Researcher: The target is a heavy metal-associated domain-containing protein from Eubacteriales, possibly just one domain of it: MGFKSKMVDKLIKFKVYKYVPGKVIIEMKCLKMISSKHRNYEIFLQRAIMKLKGVTKIEFDLYKGYATINYDENKQNKENIIKWIGSVKSIGIDNLDLIRSYGDKNLDYVVEVIEKKLDKESKKYMLK

The starting binder is this nanobody: QVQLVESGGGSVQAGGSLRLSCAASGRISGISAFAWFRQAPGKERENVAVIAWEVDETYYAESVKGRFTISRDNAKNTVYLQMNSLKPEDTAVYYCAAMYFNLSDDLGPSDFDYWGQGTQVTVSS

Folding the sequences together gives this model.
């Protein structure tokens, strides 16, 4: 695992900044590292997190390092959302070579390859 | 919008030591890593060492492992390169560089977004 992968693994630690029913705000310092040259990373991360049933919206504040997640409390809870974010991070790290090779050229291909892994993993966090 | 200023270069005999400093100012928020590069006359600029800004991760070129140490003081927005057991082949202009995160599989000059003006290190035999 190279320098950038090791750095990412440590940078993607996160914590709950604020919680109200149906909305959780996560502080993730790694969001502040996304540059304008790599805006596709933001799009990819949004698509991945939205795969979890019950998540209705996600917004990033890249300057402050916040992710705001809205969800349907009948379909999902805060604890599973936090675990899901952890799983998305792990799958992304395990597949960094694929993302590096194709992320700028063909985001849809990268999402398709990783989507099967995300679909399998997301079932662990369904309420019903 | 990030400025980098190197200091600490100079002349030293082989076997000696030098410590380089890189003072960073401006919009540091978002910088993922700092690096030292060097360029000897007639050669391409090469990565010497990299340090992540927010976590404990470093990289060293094989030619300097065990002799050079990259470190940081986040409170002072400063990065250091401690160079021990210096050899004549370490003679070069040393540059501080900073990067936003990217997923390229390389740590080359094109991966770094901001650069200092450089400081000369000369190692005599």
């Amino acid at each position: 695992m190279g320098f950038k992968s090791k750095m990412v693994d440590k940078l993607i630690k996160f914590k709950v900044y604020k919680y109200v029913p149906g909305k959780v705000i996560i502080e993730m310092k790694c969001l502040k590292m996304i540059s304008s040259k790599h805006r596709n990373y933001e799009i990819f991360l949004q698509r991945a997190i939205m795969k979890l049933k019950g998540v209705t919206k996600i917004e990033f504040d890249l300057y402050k390092g916040y992710a705001t997640i809205n969800y349907d409390e009948n379909k999902q809870n805060k604890e599973n959302i936090i675990k899901w974010i952890g799983s998305v991070k792990s799958i992304g790290i395990d597949n960094l070579d694929l993302i590096r090779s194709y992320g700028d050229k063909n985001l849809d291909y990268v999402v398709e390859v990783i989507e099967k892994k995300l679909d399998k993993e997301s079932k662990k966090y369904m309420l019903k | 919008q990030v400025q980098l200023v190197e200091s600490g270069g100079g002349s030293v005999q082989a076997g000696g030591s030098l410590r380089l400093s890189c003072a960073a100012s401006g919009r540091i928020s978002g910088i993922s890593a700092f690096a030292w590069f060097r360029q000897a006359p007639g050669k391409e600029r090469e990565n010497v060492a990299v340090i992540a800004w927010e976590v404990d991760e470093t990289y060293y070129a094989e030619s300097v492992k065990g002799r050079f140490t990259i470190s940081r003081d986040n409170a002072k927005n400063t990065v250091y390169l401690q160079m021990n057991s210096l050899k004549p082949e370490d003679t070069a202009v040393y540059y501080c560089a900073a990067m936003y995160f990217n997923l390229s599989d390389d740590l080359g000059p094109s991966d770094f977004d901001y650069w200092g003006q450089g400081t000369q290190v000369t190692v005599s035999s």

Numbering runs sequentially along each chain, without an antibody scheme. How does the binder sit?

Modeller: Every structure and outcome here is a computer prediction, with nothing measured at the bench. The binder's A33, V50, A52, Y59 and L107 surround the target's helical F3. In CDR2, V55 lies against the target's M7, K10 and L11, and E57 forms a salt bridge with K10. CDR3 hydrogen-bonds to the target's K4, sets F101 against M7, V8 and M33, and reaches Y41 and R100.

Researcher: What does G30->R do? This CDR1 glycine only grazes the target's K32 and M33.

Modeller: Predicted affinity stays about level. The arginine hydrogen-bonds to the backbone of K32, while the binder's D106 loses its bond to the target's K4, so gain and loss may cancel.

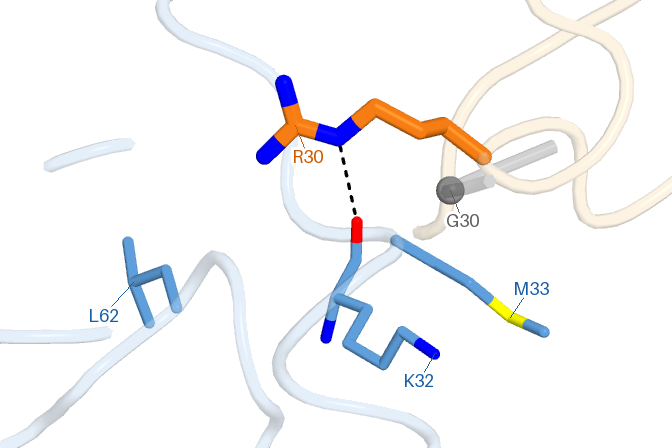
G30->R near the target's K32, M33 and L62, with the old side chain gray, the new one orange and target residues blue. Only one of the repeated predictions is pictured each time, with dashes for its possible hydrogen bonds; a bond that most other predictions lack is treated as absent in the text.

Researcher: And F101->S? This CDR3 ring touches the target's M7, V8 and M33, and its backbone bonds to that of M33.

Modeller: The mutant underperforms in silico, with no reliable placement on the target. Serine is probably too small and polar to cover that hydrophobic patch.

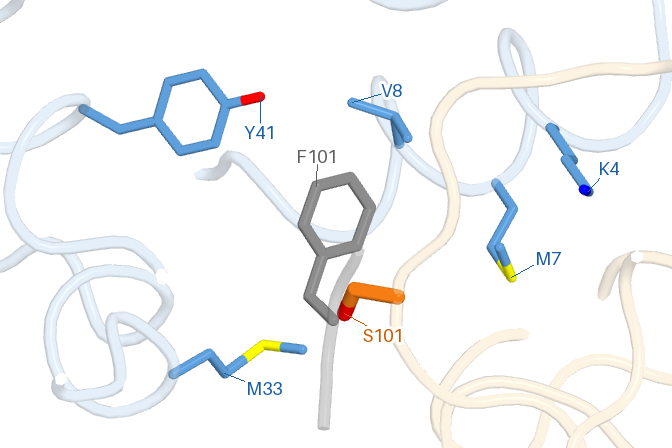
F101->S with the target's K4, M7, V8, M33 and Y41.

Researcher: What about A33->Y in CDR1, where alanine rests against the target's F3?

Modeller: Computed binding goes down, and the docking becomes uncertain. Tyrosine likely takes up space that F3 needs.

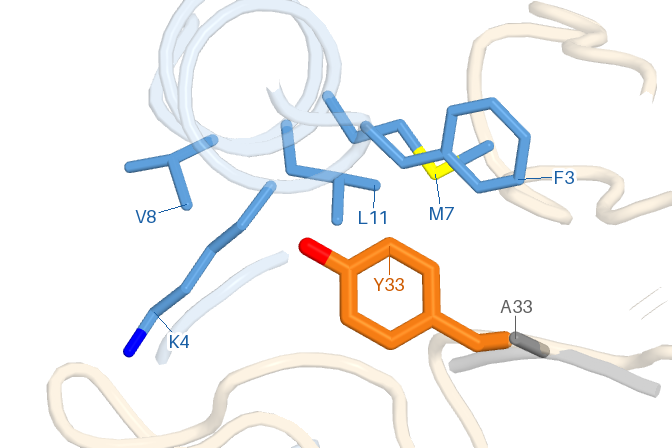
A33->Y with the target's F3, K4, M7, V8 and L11.

Researcher: In CDR3, D105 lies against the target's R100. How does D105->A fare?

Modeller: Predicted affinity hardly moves. The alanine's backbone bonds to the target's K4, and CDR3 gains contacts with V8, L11 and I99, while some with F3 and M7 disappear elsewhere. The acidic side chain appears dispensable.

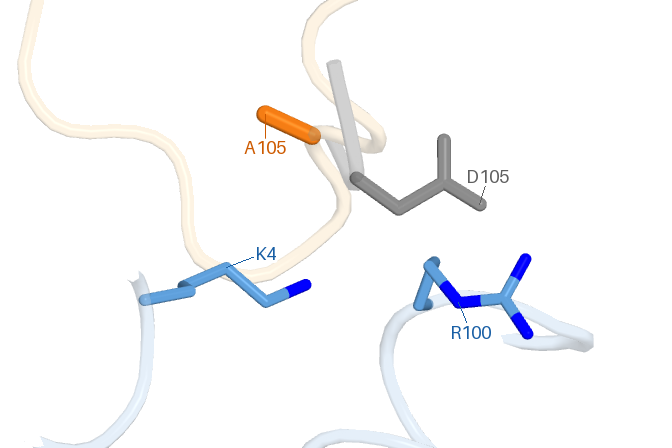
D105->A with the target's K4 and R100.

Researcher: Y59 in CDR2 touches the target's F3. What happens with Y59->I?

Modeller: Predicted affinity falls, and no dependable pose emerges. A shorter, branched side chain may not replace the broad face that tyrosine offers F3.

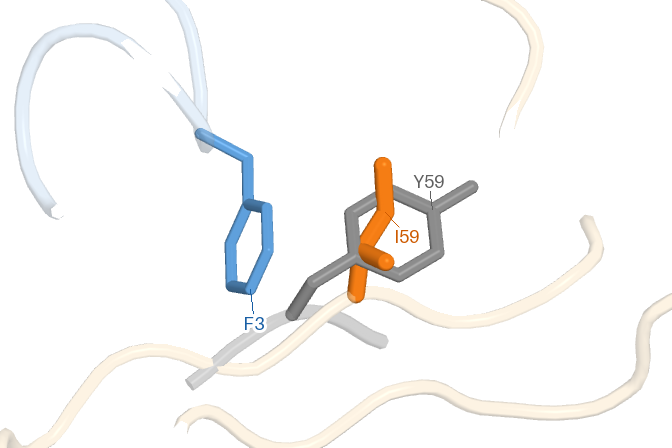
Y59->I with the target's F3.

Researcher: And V50->L, at another CDR2 contact with the target's F3?

Modeller: It underperforms in silico, leaving the complex poorly defined. Both residues are hydrophobic, so leucine's extra length or different branching is the likely problem.

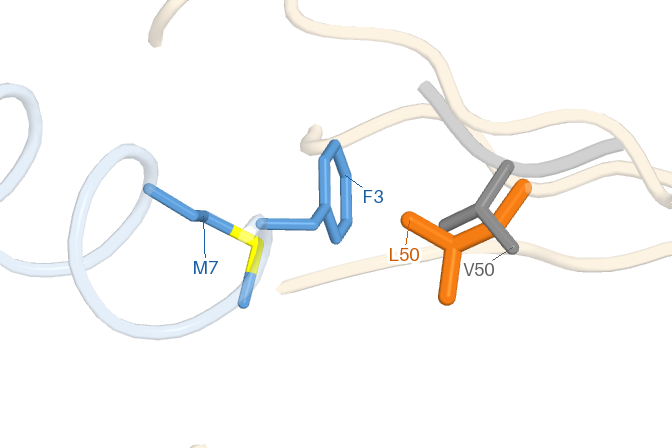
V50->L with the target's F3 and M7.

Researcher: A52, also in CDR2, meets the target's F3 and M7. What does A52->L give?

Modeller: Down goes computed binding, with no trustworthy arrangement of the chains. Alanine probably lets the target's helix come closer than leucine allows.

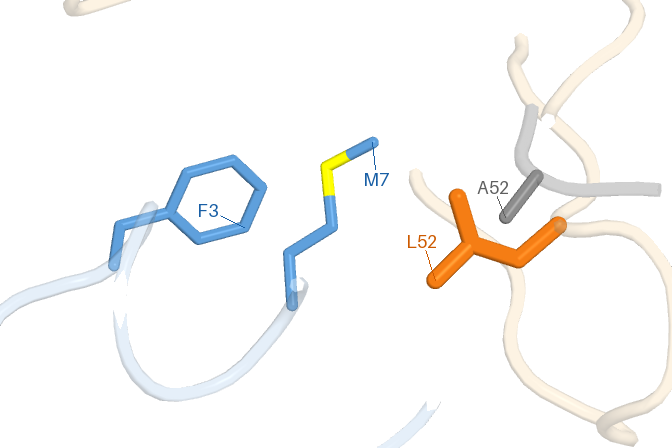
A52->L with the target's F3 and M7.

Researcher: What about A33->P, replacing the CDR1 alanine beside the target's F3?

Modeller: Predicted affinity falls, and the binder's position is unclear. Proline removes a backbone NH and may distort the loop. Taken with the tyrosine mutant, this suggests little tolerance for a new shape here.

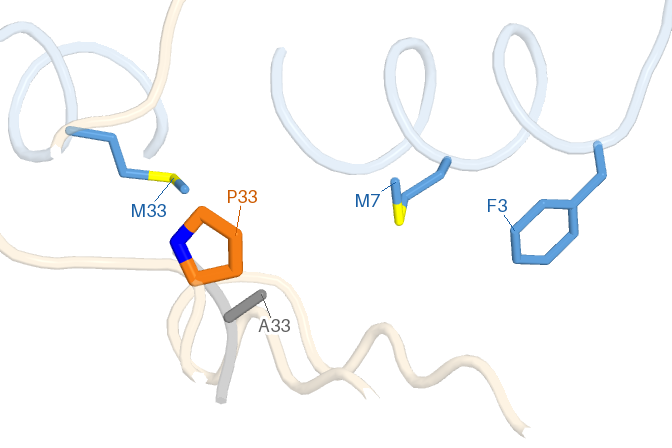
A33->P with the target's F3, M7 and M33.

Researcher: N102 in CDR3 hydrogen-bonds to the target's K4 and touches H38. How does N102->I compare?

Modeller: Computed binding is essentially unchanged. Isoleucine just brushes the target's K4 and R100, and neighbouring residues lose contacts with Y41, I99 and R100. A new salt bridge from the binder's E54 to the target's K32 may compensate.

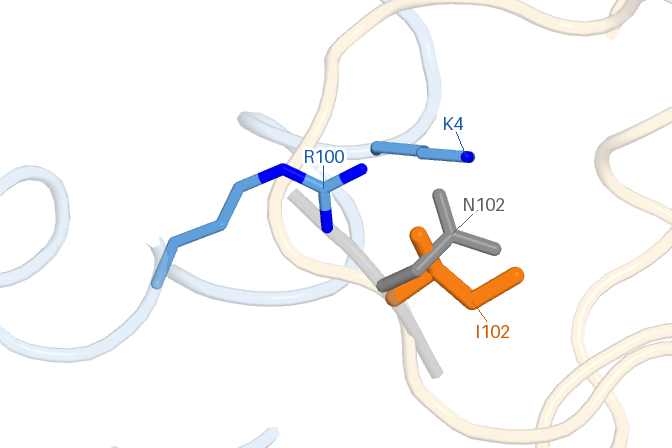
N102->I with the target's K4 and R100, the old binder overlaid on the new pose.

Researcher: S32 in CDR1 sits against the target's M7 and M33. What does S32->L do?

Modeller: The mutant holds even in silico. Leucine touches both methionines and the binder's E54 pairs with the target's K32, but CDR3 loses contacts with V8, Y41 and R100. The added bulk seems to bring no net benefit, so the starting design remains the best so far.

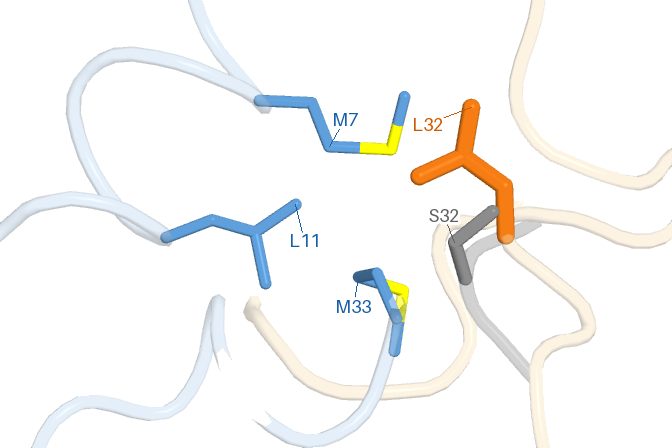
S32->L with the target's M7, L11 and M33.

Researcher: And S32->A, for that same serine against the methionines?

Modeller: Predicted affinity rises, making this the best design so far, and A32 carries forward. Alanine touches the target's M7 but no longer M33. The binder's S29 reaches the target's Y63 and E54 bonds to K29 and K32, while L103 leaves I99. Dropping a hydroxyl without adding bulk plausibly suits this hydrophobic spot.

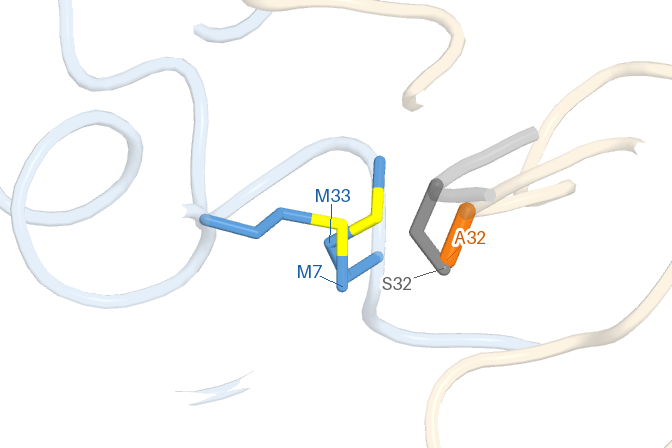
S32->A with the target's M7 and M33.

Researcher: On that design, what about S104->F? This CDR3 serine bonds through its backbone to the target's K4.

Modeller: Computed binding goes down sharply, and no credible pose remains. A large ring may crowd the target around I99 and R100 and dislodge the loop from K4.

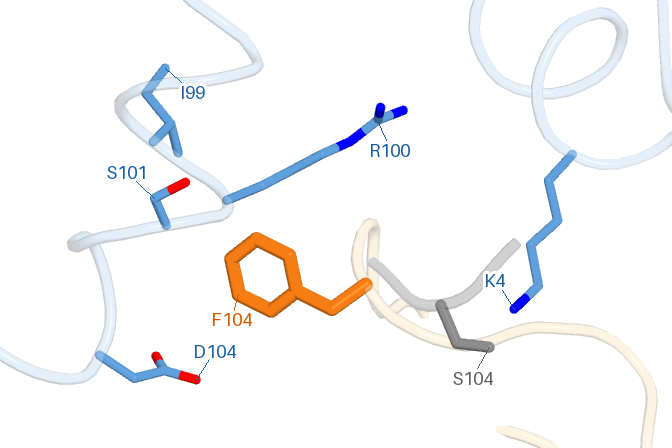
S104->F overlaid on the earlier design's pose, with the target's K4, I99, R100, S101 and D104.

Researcher: L107 in CDR3 lies against the target's F3 and K4. How does L107->F fare?

Modeller: This mutant underperforms the best design so far in silico. The ring keeps both partners, and CDR3 gains hydrogen bonds to the target's K4 and Y41, but CDR1 loses contacts with F3, M7 and Y63. The larger side chain may be levering CDR1 away.

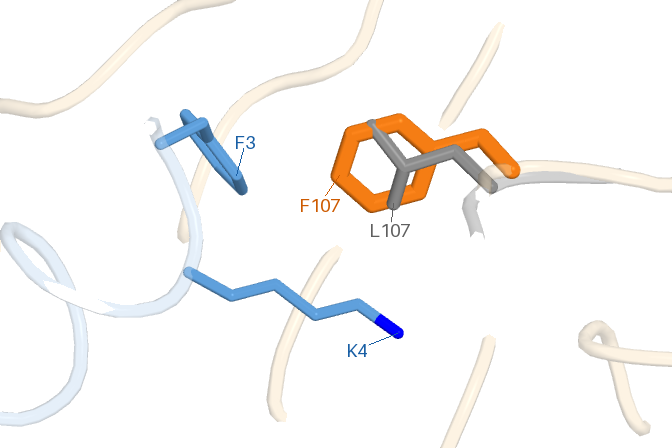
L107->F with the target's F3 and K4, the old binder overlaid on the new pose.

Researcher: And D106->N in CDR3, where the backbone hydrogen-bonds to the target's K4?

Modeller: Predicted affinity holds steady. The bond survives, presumably because it does not depend on the side chain's charge.

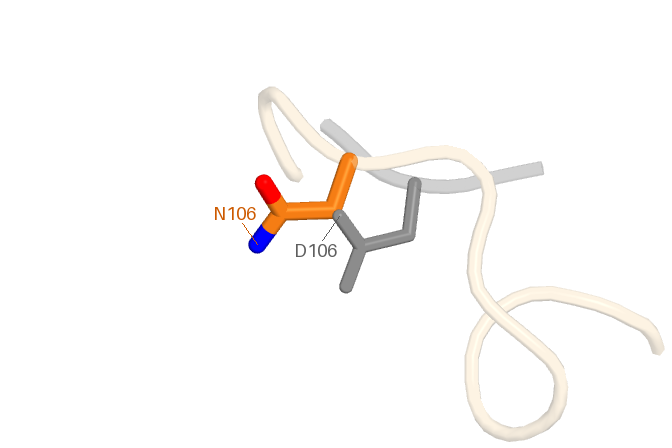
D106->N, with no target residue close enough to draw.

Researcher: What does G30->S do, at the CDR1 glycine that skims the target's K32 and M33?

Modeller: The mutant outperforms in silico, so S30 joins A32 in the best design so far. Serine itself makes only glancing contact. However, the binder's R27 now lies against the target's Y63 and bonds to the backbones of K32 and Y63, while S29, A33 and E54 give up contacts. Serine may favor a loop shape that positions R27. Arginine gave no gain on the starting design, so simply replacing glycine may not suffice.

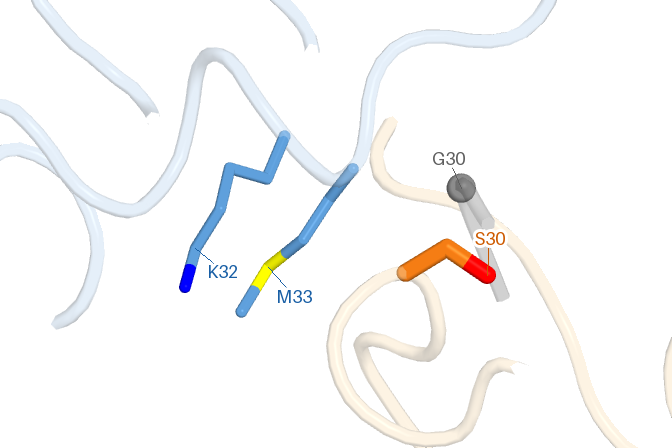
G30->S with the target's K32 and M33.

Researcher: With those edits in place, what about A32->L? The alanine touches the target's M7.

Modeller: Predicted affinity falls steeply. Leucine reaches both M7 and M33, and the binder regains contacts with the target's F3 and K32 through A33 and E54, but R27 loses its hold on K32 and Y63. Leucine was neutral against serine in the starting design. Here it replaces the favored alanine and probably upsets the arrangement that came with S30.

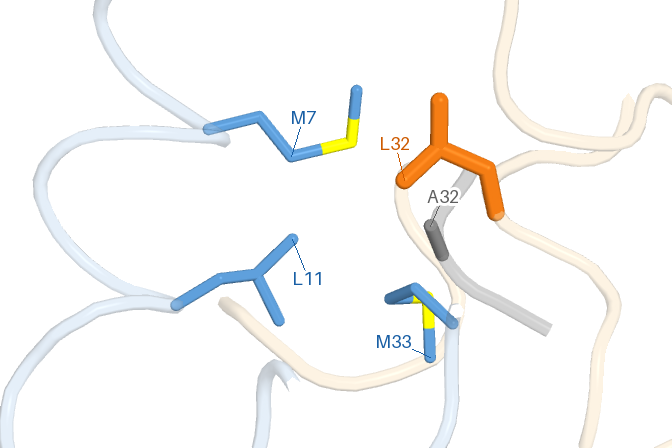
A32->L with the target's M7, L11 and M33.

Researcher: And F101->I? In the best design so far, this CDR3 ring contacts the target's V8, L11, I12, M33 and Y41, with a backbone bond to M33.

Modeller: Computed binding goes up, and the edit is kept. Isoleucine retains the backbone bond and touches just L11 and M33, while the binder's A33 returns to the target's F3. Given the serine result, this position seems to need hydrophobic bulk, and a more compact side chain may let the binder seat better.

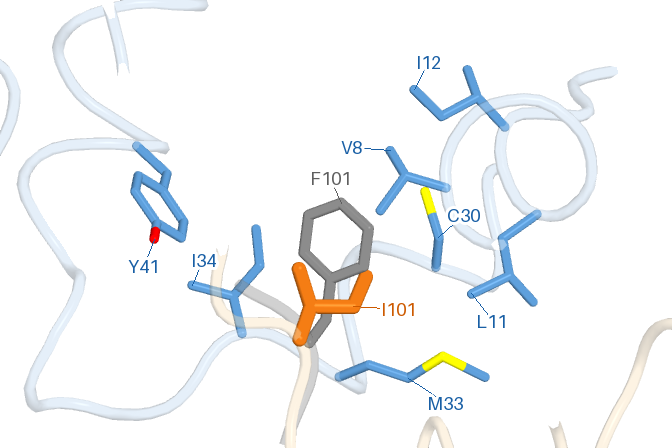
F101->I with the target's V8, L11, I12, C30, M33, I34 and Y41.

Researcher: Which design is best overall?

Modeller: G30->S/S32->A/F101->I, which far outperforms the start in silico and has a confidently predicted interface. Its sequence is: QVQLVESGGGSVQAGGSLRLSCAASGRISSIAAFAWFRQAPGKERENVAVIAWEVDETYYAESVKGRFTISRDNAKNTVYLQMNSLKPEDTAVYYCAAMYINLSDDLGPSDFDYWGQGTQVTVSS

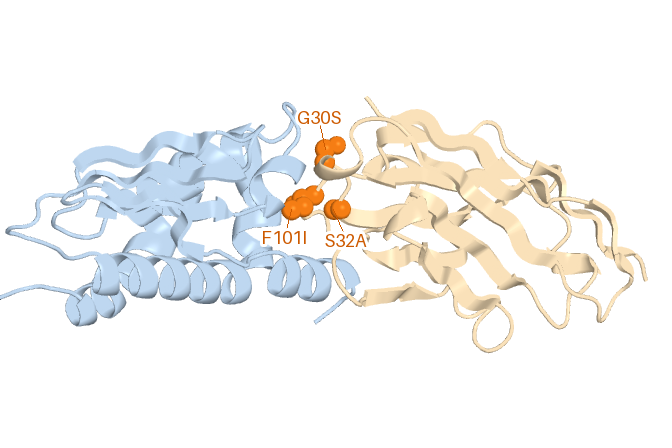
The final complex, with the target pale blue, the binder pale orange and side chains that differ from the start as orange spheres.

Researcher: So what does this target want from a binder?

Modeller: The predictions favor a close hydrophobic fit around the target's F3 and M7: alanine at binder positions 32, 33 and 52, valine at 50, tyrosine at 59 and leucine at 107. Against the target's L11 and M33, they favor a compact hydrophobe at binder position 101, with its backbone bonded to M33. Serine at 30 appears to help R27 engage the target's K32 and Y63.

The target's lysines take polar partners: E57 for K10, D113 for K37, and D111 and the CDR3 backbone for K4. The binder's 102, 105 and 106 each tolerate the replacement tried.

The predictions argue against extra bulk at binder positions 32, 33, 50, 52, 104 and 107, proline at 33, isoleucine at 59 and a small polar residue at 101. They favor a side chain that fits while preserving its neighbours' contacts over one that merely touches more of the target.